Researcher: How does a small protein grip a surface of short, greasy side chains mixed with long, positively charged ones? That is the problem at this site on blasticidin-S deaminase, where a helix lies beside strands.

The target is: MTMRDTDRALVQAATAVAKLRCRSENHTVAAAARTADGRVFTGVNVYHFTGGPCAEVVAIGAAATQGAGELETIVAVGDRGRGVIPPCGRCRQVLLDYFPSIRVIVGPADALRAVPVAELLPTQYVWADHQLDAGAGVPTPREGAAG

The starting 67-residue minibinder is: QDLSERDPEELIRRAVARGIDPNVAEVAVAILFEAAEEDDPDYLERGRRIARAFDRPEHFALIRELV

Here is the predicted structure of the unmutated complex.
Amino acid sequence: MTMRDTDRALVQAATAVAKLRCRSENHTVAAAARTADGRVFTGVNVYHFTGGPCAEVVAIGAAATQGAGELETIVAVGDRGRGVIPPCGRCRQVLLDYFPSIRVIVGPADALRAVPVAELLPTQYVWADHQLDAGAGVPTPREGAAG
Amino acid sequence: QDLSERDPEELIRRAVARGIDPNVAEVAVAILFEAAEEDDPDYLERGRRIARAFDRPEHFALIRELV
């Protein structure tokens, strides 16, 4: 997928938030997510040995708290100039379940691309296919396959 | 003027007080501080371009006014 101007701006937003807010071992990654109508939500990871949320999950929560609808594009950027980092396997499953059409920005700095989340989880577990009433109204599992 | 002497939280509060979405204000202020740290002489034009990409052009004008 070709990078749009809005994708480049989103990377810049995540990068700037990482530099401003990732100031300790507790927060080392920043994520930025964009809705189709241009709202932007950010989050930093919460590191904890008991399994704290990734930056992407925090950004999803921030968007939900503000009543945002579907997220269209998301990116995560590491601290200390590490640049764009791909989502971990758990976050790939969460993104796929919550926003099956979401685009995820990945790749090295000189070859960034925004790809559908399904490309990041090939032959993926599709949670909805294993529910009695797949689709609307079924709560997303919190203890899913991320194990 | 000299962003190294400004408090990013104060700029965010002022932007929010003027009706700017807090998430937009957070991002805009972060970008301005990043540009100042990187010694980017064209940081205002960078900010304007980013504001247009988020479809929030009024926050660029407000951030410039606050600086």
């Amino acid at each position: 997928m070709t990078m749009r101007d809005t994708d480049r701006a989103l990377v810049q937003a995540a990068t700037a938030v990482a530099k401003l807010r990732c100031r300790s071992e507790n927060h080392t990654v920043a994520a930025a997510a964009r809705t189709a109508d241009g709202r932007v939500f950010t989050g930093v990871n919460v590191y904890h040995f008991t399994g704290g949320p990734c930056a992407e999950v925090v950004a999803i929560g921030a968007a939900a708290t503000q009543g945002a609808g579907e997220l269209e594009t998301i990116v995560a950027v590491g601290d200390r100039g590490r640049g764009v980092i791909p989502p971990c396997g758990r976050c790939r499953q969460v993104l796929l379940d919550y926003f099956p059409s979401i685009r995820v920005i990945v790749g090295p700095a000189d070859a960034l691309r925004a790809v559908p989340v399904a490309e990041l989880l090939p032959t993926q577990y599709v949670w909805a296919d294993h529910q009695l009433d797949a689709g609307a109204g079924v709560p997303t599992p919190r203890e899913g396959a991320a194990g | 003027q000299d962003l190294s002497e400004r408090d990013p939280e104060e700029l965010i509060r002022r932007a929010v007080a003027r009706g700017i979405d807090p998430n937009v204000a957070e991002v805009a202020v972060a970008i301005l501080f990043e540009a100042a740290e990187e010694d980017d002489p064209d940081y205002l034009e960078r900010g304007r371009r980013i504001a247009r990409a988020f479809d929030r052009p009024e926050h660029f004008a407000l951030i410039r006014e606050l600086v």

Modeller: All structures and outcomes here are computed predictions, not assay measurements. Initially, binder P8, V27, A30, I31, E34 and I50 cover the target helix from Q12 to L20. Binder F54 meets target A9, L10 and V40, and binder N23 meets target F41. Salt bridges join binder E9 and E26 to target R21, and binder E34 and E38 to target K19. Each candidate is compared with the working design, the best so far.

Researcher: Tighter or looser after V to L at position 27, A to W at 53 and F to W at 54?

Modeller: Looser, by prediction. The original residues lie near target A9 and A13, and the candidate has no reliable placement. Three larger side chains may crowd that surface.

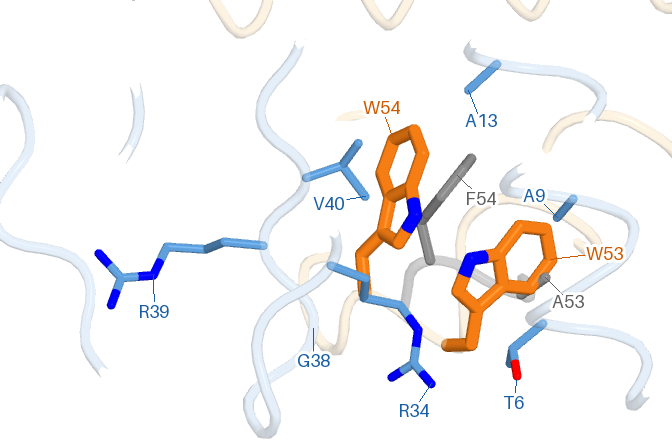
F to W at 54 and A to W at 53, old side chains gray and new orange, with target residues including A9, R34 and V40 in blue. Here and below, any dashes link polar atoms that lie close in one sampled model; the text follows the consensus of the predictions, so the two can differ.

Researcher: True or false: E to L at position 9, D to Q at 21 and A to S at 53 favor binding.

Modeller: False; predicted binding weakens. No dependable pose emerges. Leucine cannot keep the salt bridge to target R21, a plausible cost, though the substitutions are not separated.

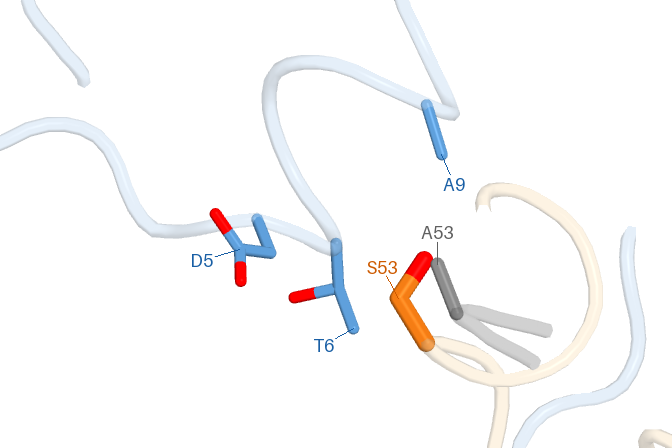
A to S at 53, near target D5, T6 and A9.

Researcher: Can I make E to R at position 38, F to S at 54 and R to S at 56 without losing binding?

Modeller: No, binding is expected to drop. The pose is uncertain, but arginine could repel target K19, and serine offers little to cover target A9, L10 and V40.

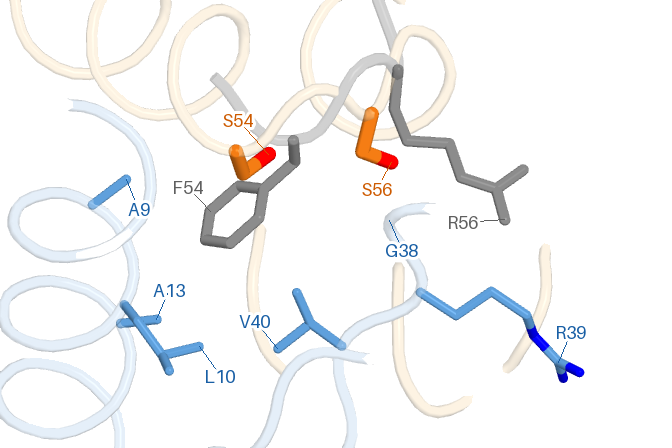
F to S at 54 and R to S at 56, near target A9, R39 and V40.

Researcher: Do E to A at position 34 and F to L at 54 improve binding?

Modeller: Yes, predicted binding rises, and both enter the working design. Binder A34 keeps target A16 but gives up K19, while binder L54 retains phenylalanine's partners. Binder I50 gains target A9, and binder V27 loses target A13. The bridge from position 34 appears dispensable in this combination.

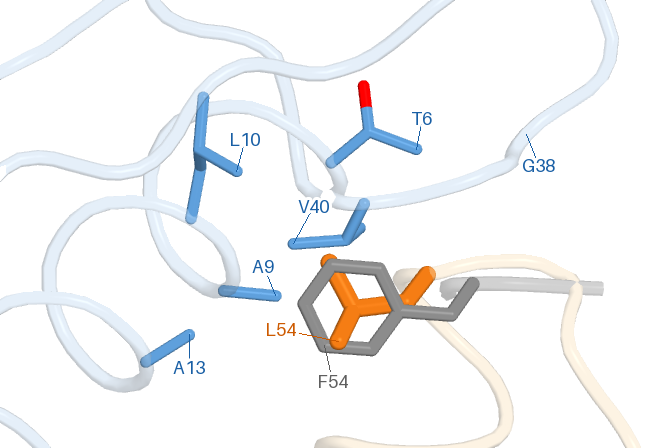
F to L at 54, near target A9, L10 and V40.

Researcher: Were the binder to carry Q to R at position 1, I to V at 31 and R to F at 56, how would it fare?

Modeller: Far better, by prediction, so all three carry forward. Position 1 still has no lasting partner, valine grazes target A13 and A16 as isoleucine does, and position 56 loses target R39. These contacts do not explain the gain.

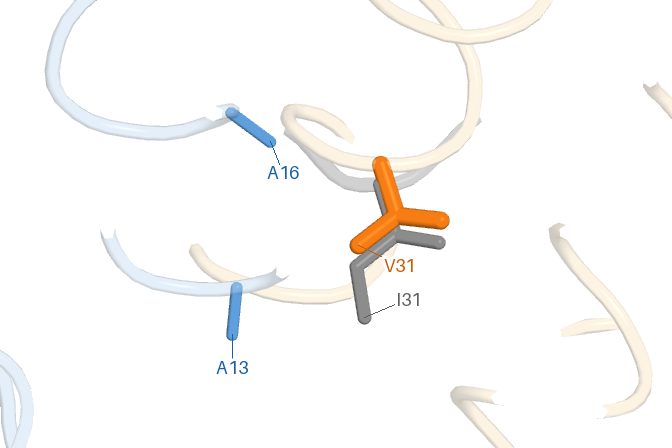
I to V at 31, near target A13 and A16.

Researcher: Is L to F at position 54 an upgrade?

Modeller: No, a large predicted downgrade. Leucine now rests on target A9 and V40, and phenylalanine adds L10 and R34. The rigid ring touches more, but perhaps fits less comfortably between helix and strands.

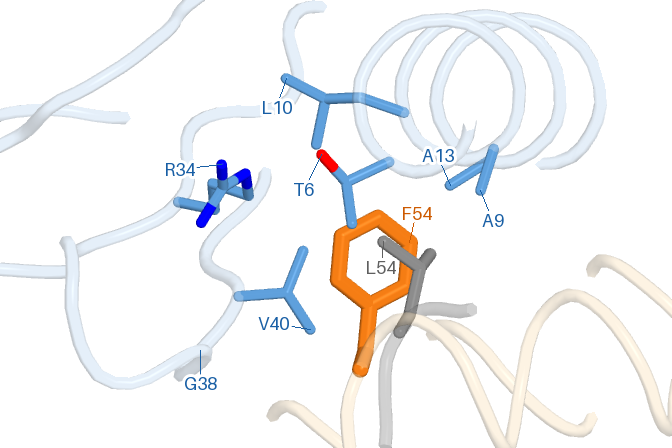
L to F at 54, near target A9, L10, R34 and V40.

Researcher: Tighter or looser after I to L at position 50?

Modeller: Much looser, as modelled. Leucine keeps target Q12 and adds A9, so lost contact is no explanation. Isoleucine branches closer to the backbone, a shape that may fit better here.

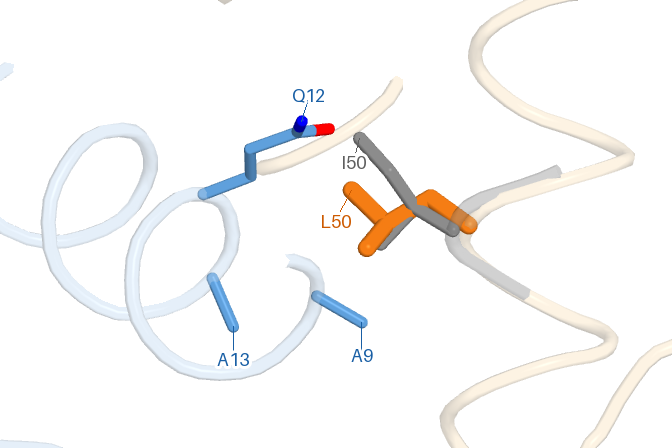
I to L at 50, near target A9, Q12 and A13.

Researcher: True or false: P to F at position 8, A to W at 30 and I to H at 50 favor binding.

Modeller: False; computed binding falls sharply. The original residues cover target Q12, A16, V17 and L20, and the candidate finds no convincing pose. Bulky rings may hold the helices apart, though no single substitution can be blamed.

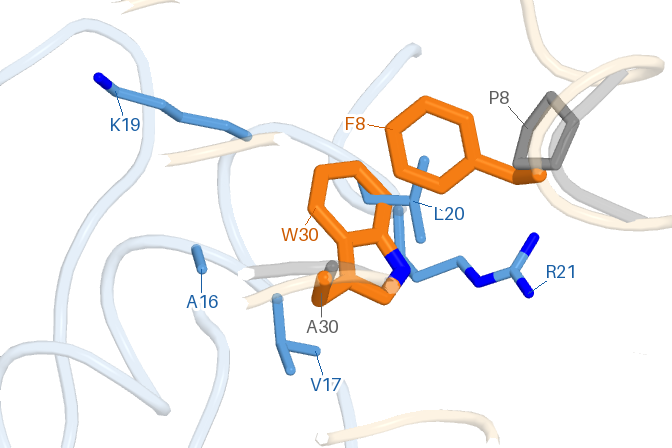
A to W at 30 and P to F at 8, overlaid on the earlier pose beside target A16, V17 and L20.

Researcher: Can I make N to V at position 23 without losing binding?

Modeller: No, expect a drop. Valine still meets target F41, and binder L54 gains target L10. Asparagine's polar amide may suit this spot better, but the contacts do not show why.

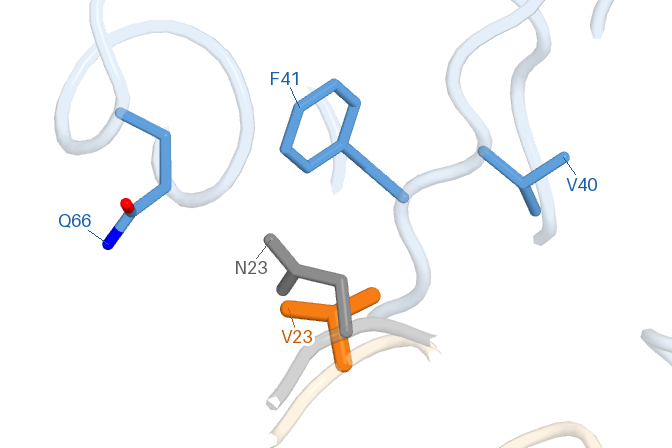
N to V at 23, near target V40, F41 and Q66.

Researcher: Do A to L at position 30 and L to F at 54 improve binding?

Modeller: No, predicted binding is far worse. Position 30 trades target A16 for R21, and binder P8 loses target L20, suggesting a wedge. Phenylalanine, already unfavorable alone, again adds target L10 and R34.

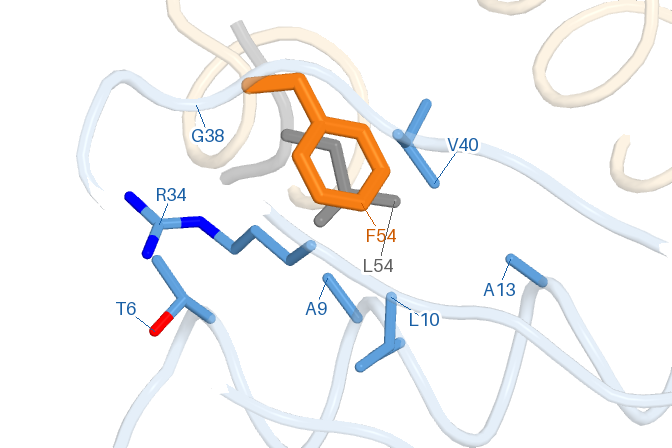
L to F at 54, beside target A9, L10, R34 and V40.

Researcher: How would a candidate with E to Q at position 9 and V to K at 31 fare?

Modeller: Far worse, by prediction. Its placement is unresolved. Glutamine removes a charge paired with target R21, while lysine puts one near nonpolar target A13 and A16. Either could hurt.

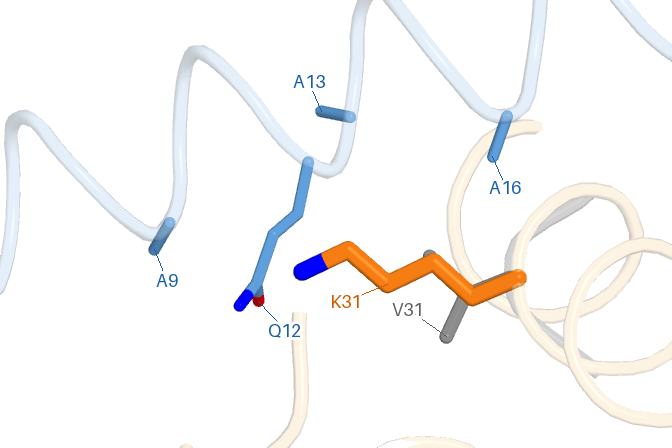
V to K at 31, near target Q12, A13 and A16.

Researcher: Is E to D at positions 9 and 26, with A to V at 30, an upgrade?

Modeller: No, a steep predicted downgrade, without a trustworthy pose. Both acids serving target R21 shorten, and a branched side chain replaces the methyl facing target A16, V17 and L20. Reach or crowding could be responsible.

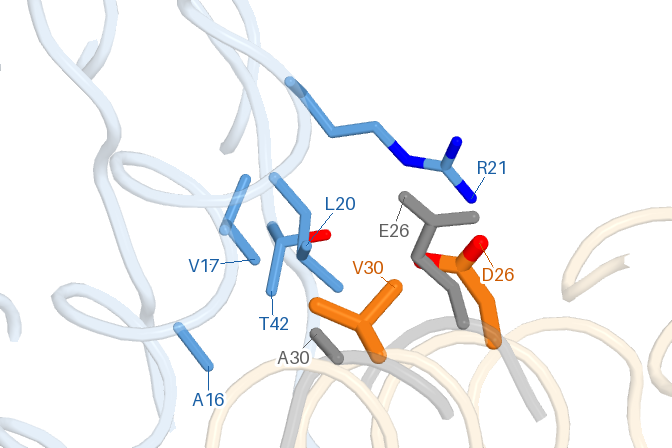
A to V at 30 and E to D at 26, near target V17, L20 and R21.

Researcher: Tighter or looser after N to I at position 23?

Modeller: Looser, as computed. Isoleucine keeps target F41 and also reaches Q66. As with valine, a branched hydrocarbon seems a poorer match than the amide, despite the aromatic neighbor.

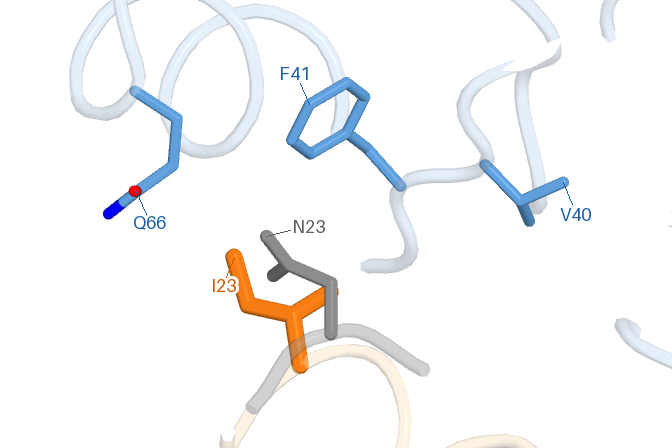
N to I at 23, near target F41 and Q66.

Researcher: True or false: E to W at position 26 favors binding.

Modeller: False; it is predicted to disfavor binding strongly. No clear pose remains. Tryptophan cannot form glutamate's bridge to target R21, and its large ring may not fit there.

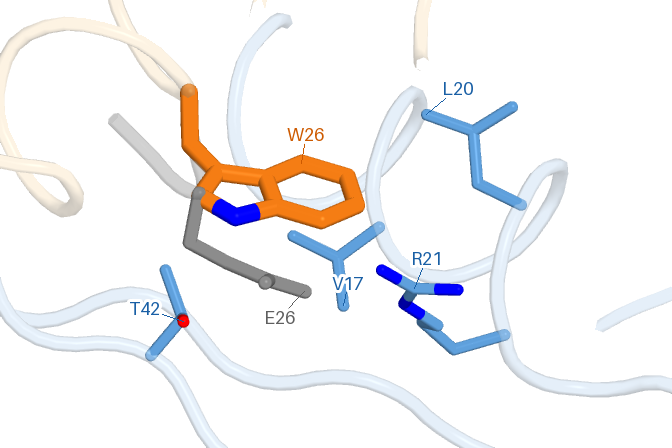
E to W at 26, near target L20, R21 and T42.

Researcher: Can I make N to D at position 23 without losing binding?

Modeller: No, expect a large loss. The candidate has no settled placement. Aspartate is about asparagine's size, so the likely cost is a negative charge against target F41, or a missing hydrogen-bond donor.

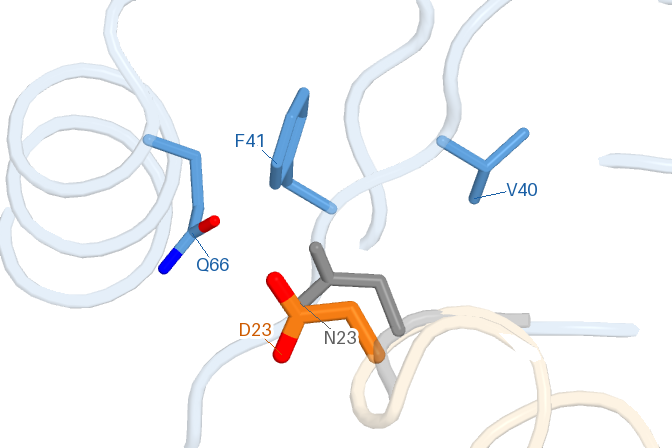
N to D at 23, overlaid on the earlier pose beside target F41 and Q66.

Researcher: Does E to D at position 9 alone improve binding?

Modeller: Yes, predicted binding goes up, and the working design takes it. The bridge to target R21 survives, and binder L54 regains target L10. A shorter acid may sacrifice less flexibility on pairing. Its earlier appearance alongside two other substitutions conceals this benefit.

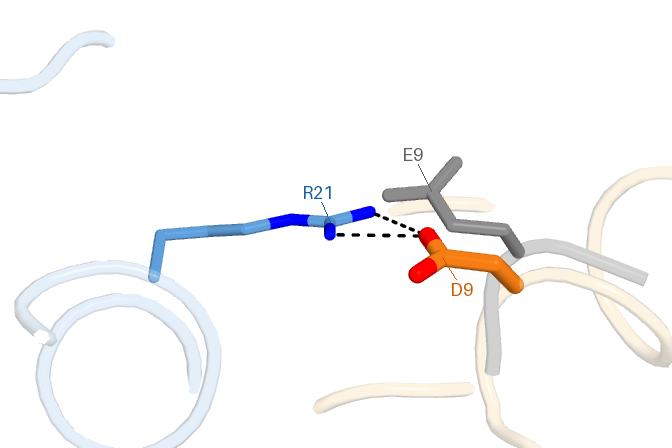
E to D at 9, beside target R21.

Researcher: Were the binder to carry A to L at position 30 alone, how would it fare?

Modeller: Worse, as modelled. Leucine keeps target V17 and L20 but trades A16 for R21, and binder P8 again loses target L20. Alanine probably lets the helices sit closer.

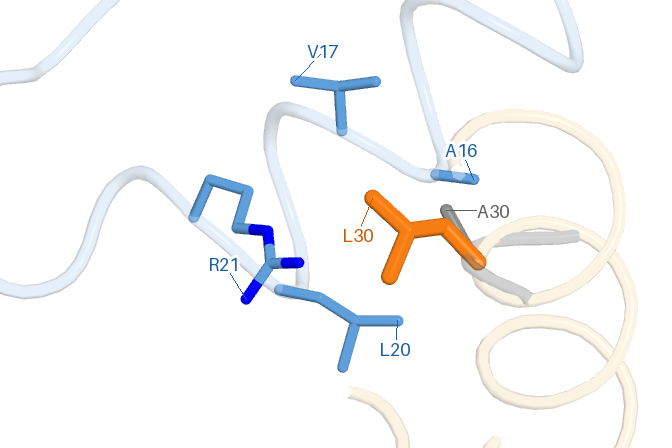
A to L at 30, near target A16, V17, L20 and R21.

Researcher: Is E to L at position 26 an upgrade?

Modeller: Yes, a predicted upgrade, and it carries forward. A salt bridge gives way to light contact with target L20, R21 and T42. With binder D9 already pairing with that arginine, a second acid may not repay the cost of shedding water. Leucine may fit where tryptophan is too bulky.

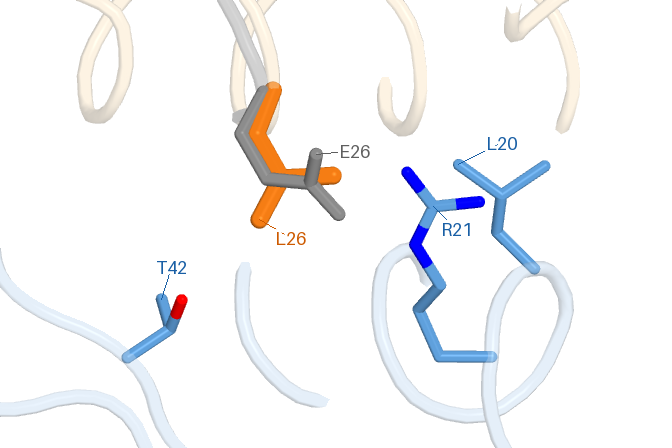
E to L at 26, near target L20, R21 and T42.

Researcher: Tighter or looser after S to H at position 4 and A to L at 30?

Modeller: Looser, by prediction. Neither residue at position 4 engages the target steadily. Leucine repeats its shift from target A16 to R21, while binder P8 and L54 lose target L20 and L10 respectively, again suggesting crowding.

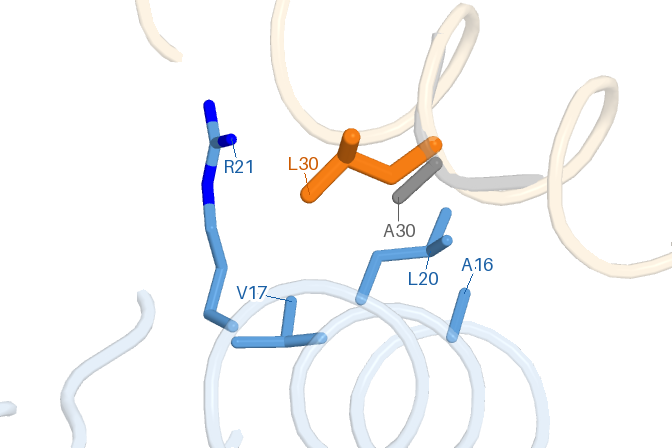
A to L at 30, beside target A16, V17, L20 and R21.

Researcher: Which design is best overall?

Modeller: The one carrying R1, D9, L26, V31, A34, L54 and F56. It is predicted to bind far better than the start, with a confidently modelled interface.

Its sequence is: RDLSERDPDELIRRAVARGIDPNVALVAVAVLFAAAEEDDPDYLERGRRIARALDFPEHFALIRELV

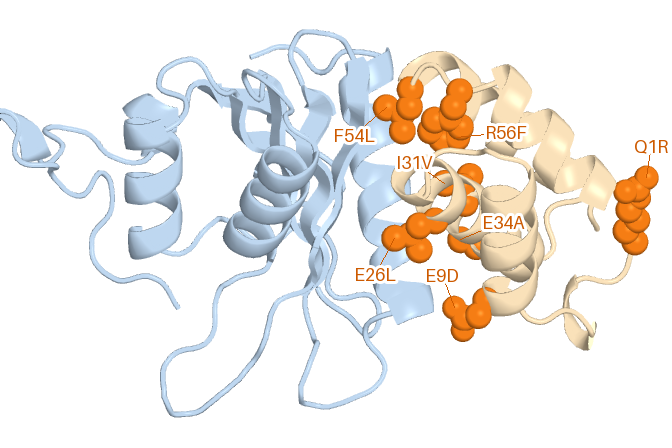
The final complex, with the target pale blue, the binder pale orange and side chains changed from the start as orange spheres.

Researcher: What does this target want from a binder?

Modeller: The predictions favor compact nonpolar side chains along the target helix: binder P8 on target L20, binder A30 on target A16, V17 and L20, and binder A34 on target A16. Shape matters, with isoleucine preferred at 50 against target Q12, and leucine at 54 against target A9, L10 and V40.

Around that core, they favor neutral asparagine at 23 beside target F41, and aspartate at 9 with leucine at 26 beside target R21. Binder E38 keeps its bridge to target K19, though its contribution is never isolated.

They argue against enlarging position 30, placing aromatic rings at 26 or 54, and putting an acid or branched hydrocarbon at 23. On this surface, extra contacts or salt bridges do not by themselves mean better predicted binding.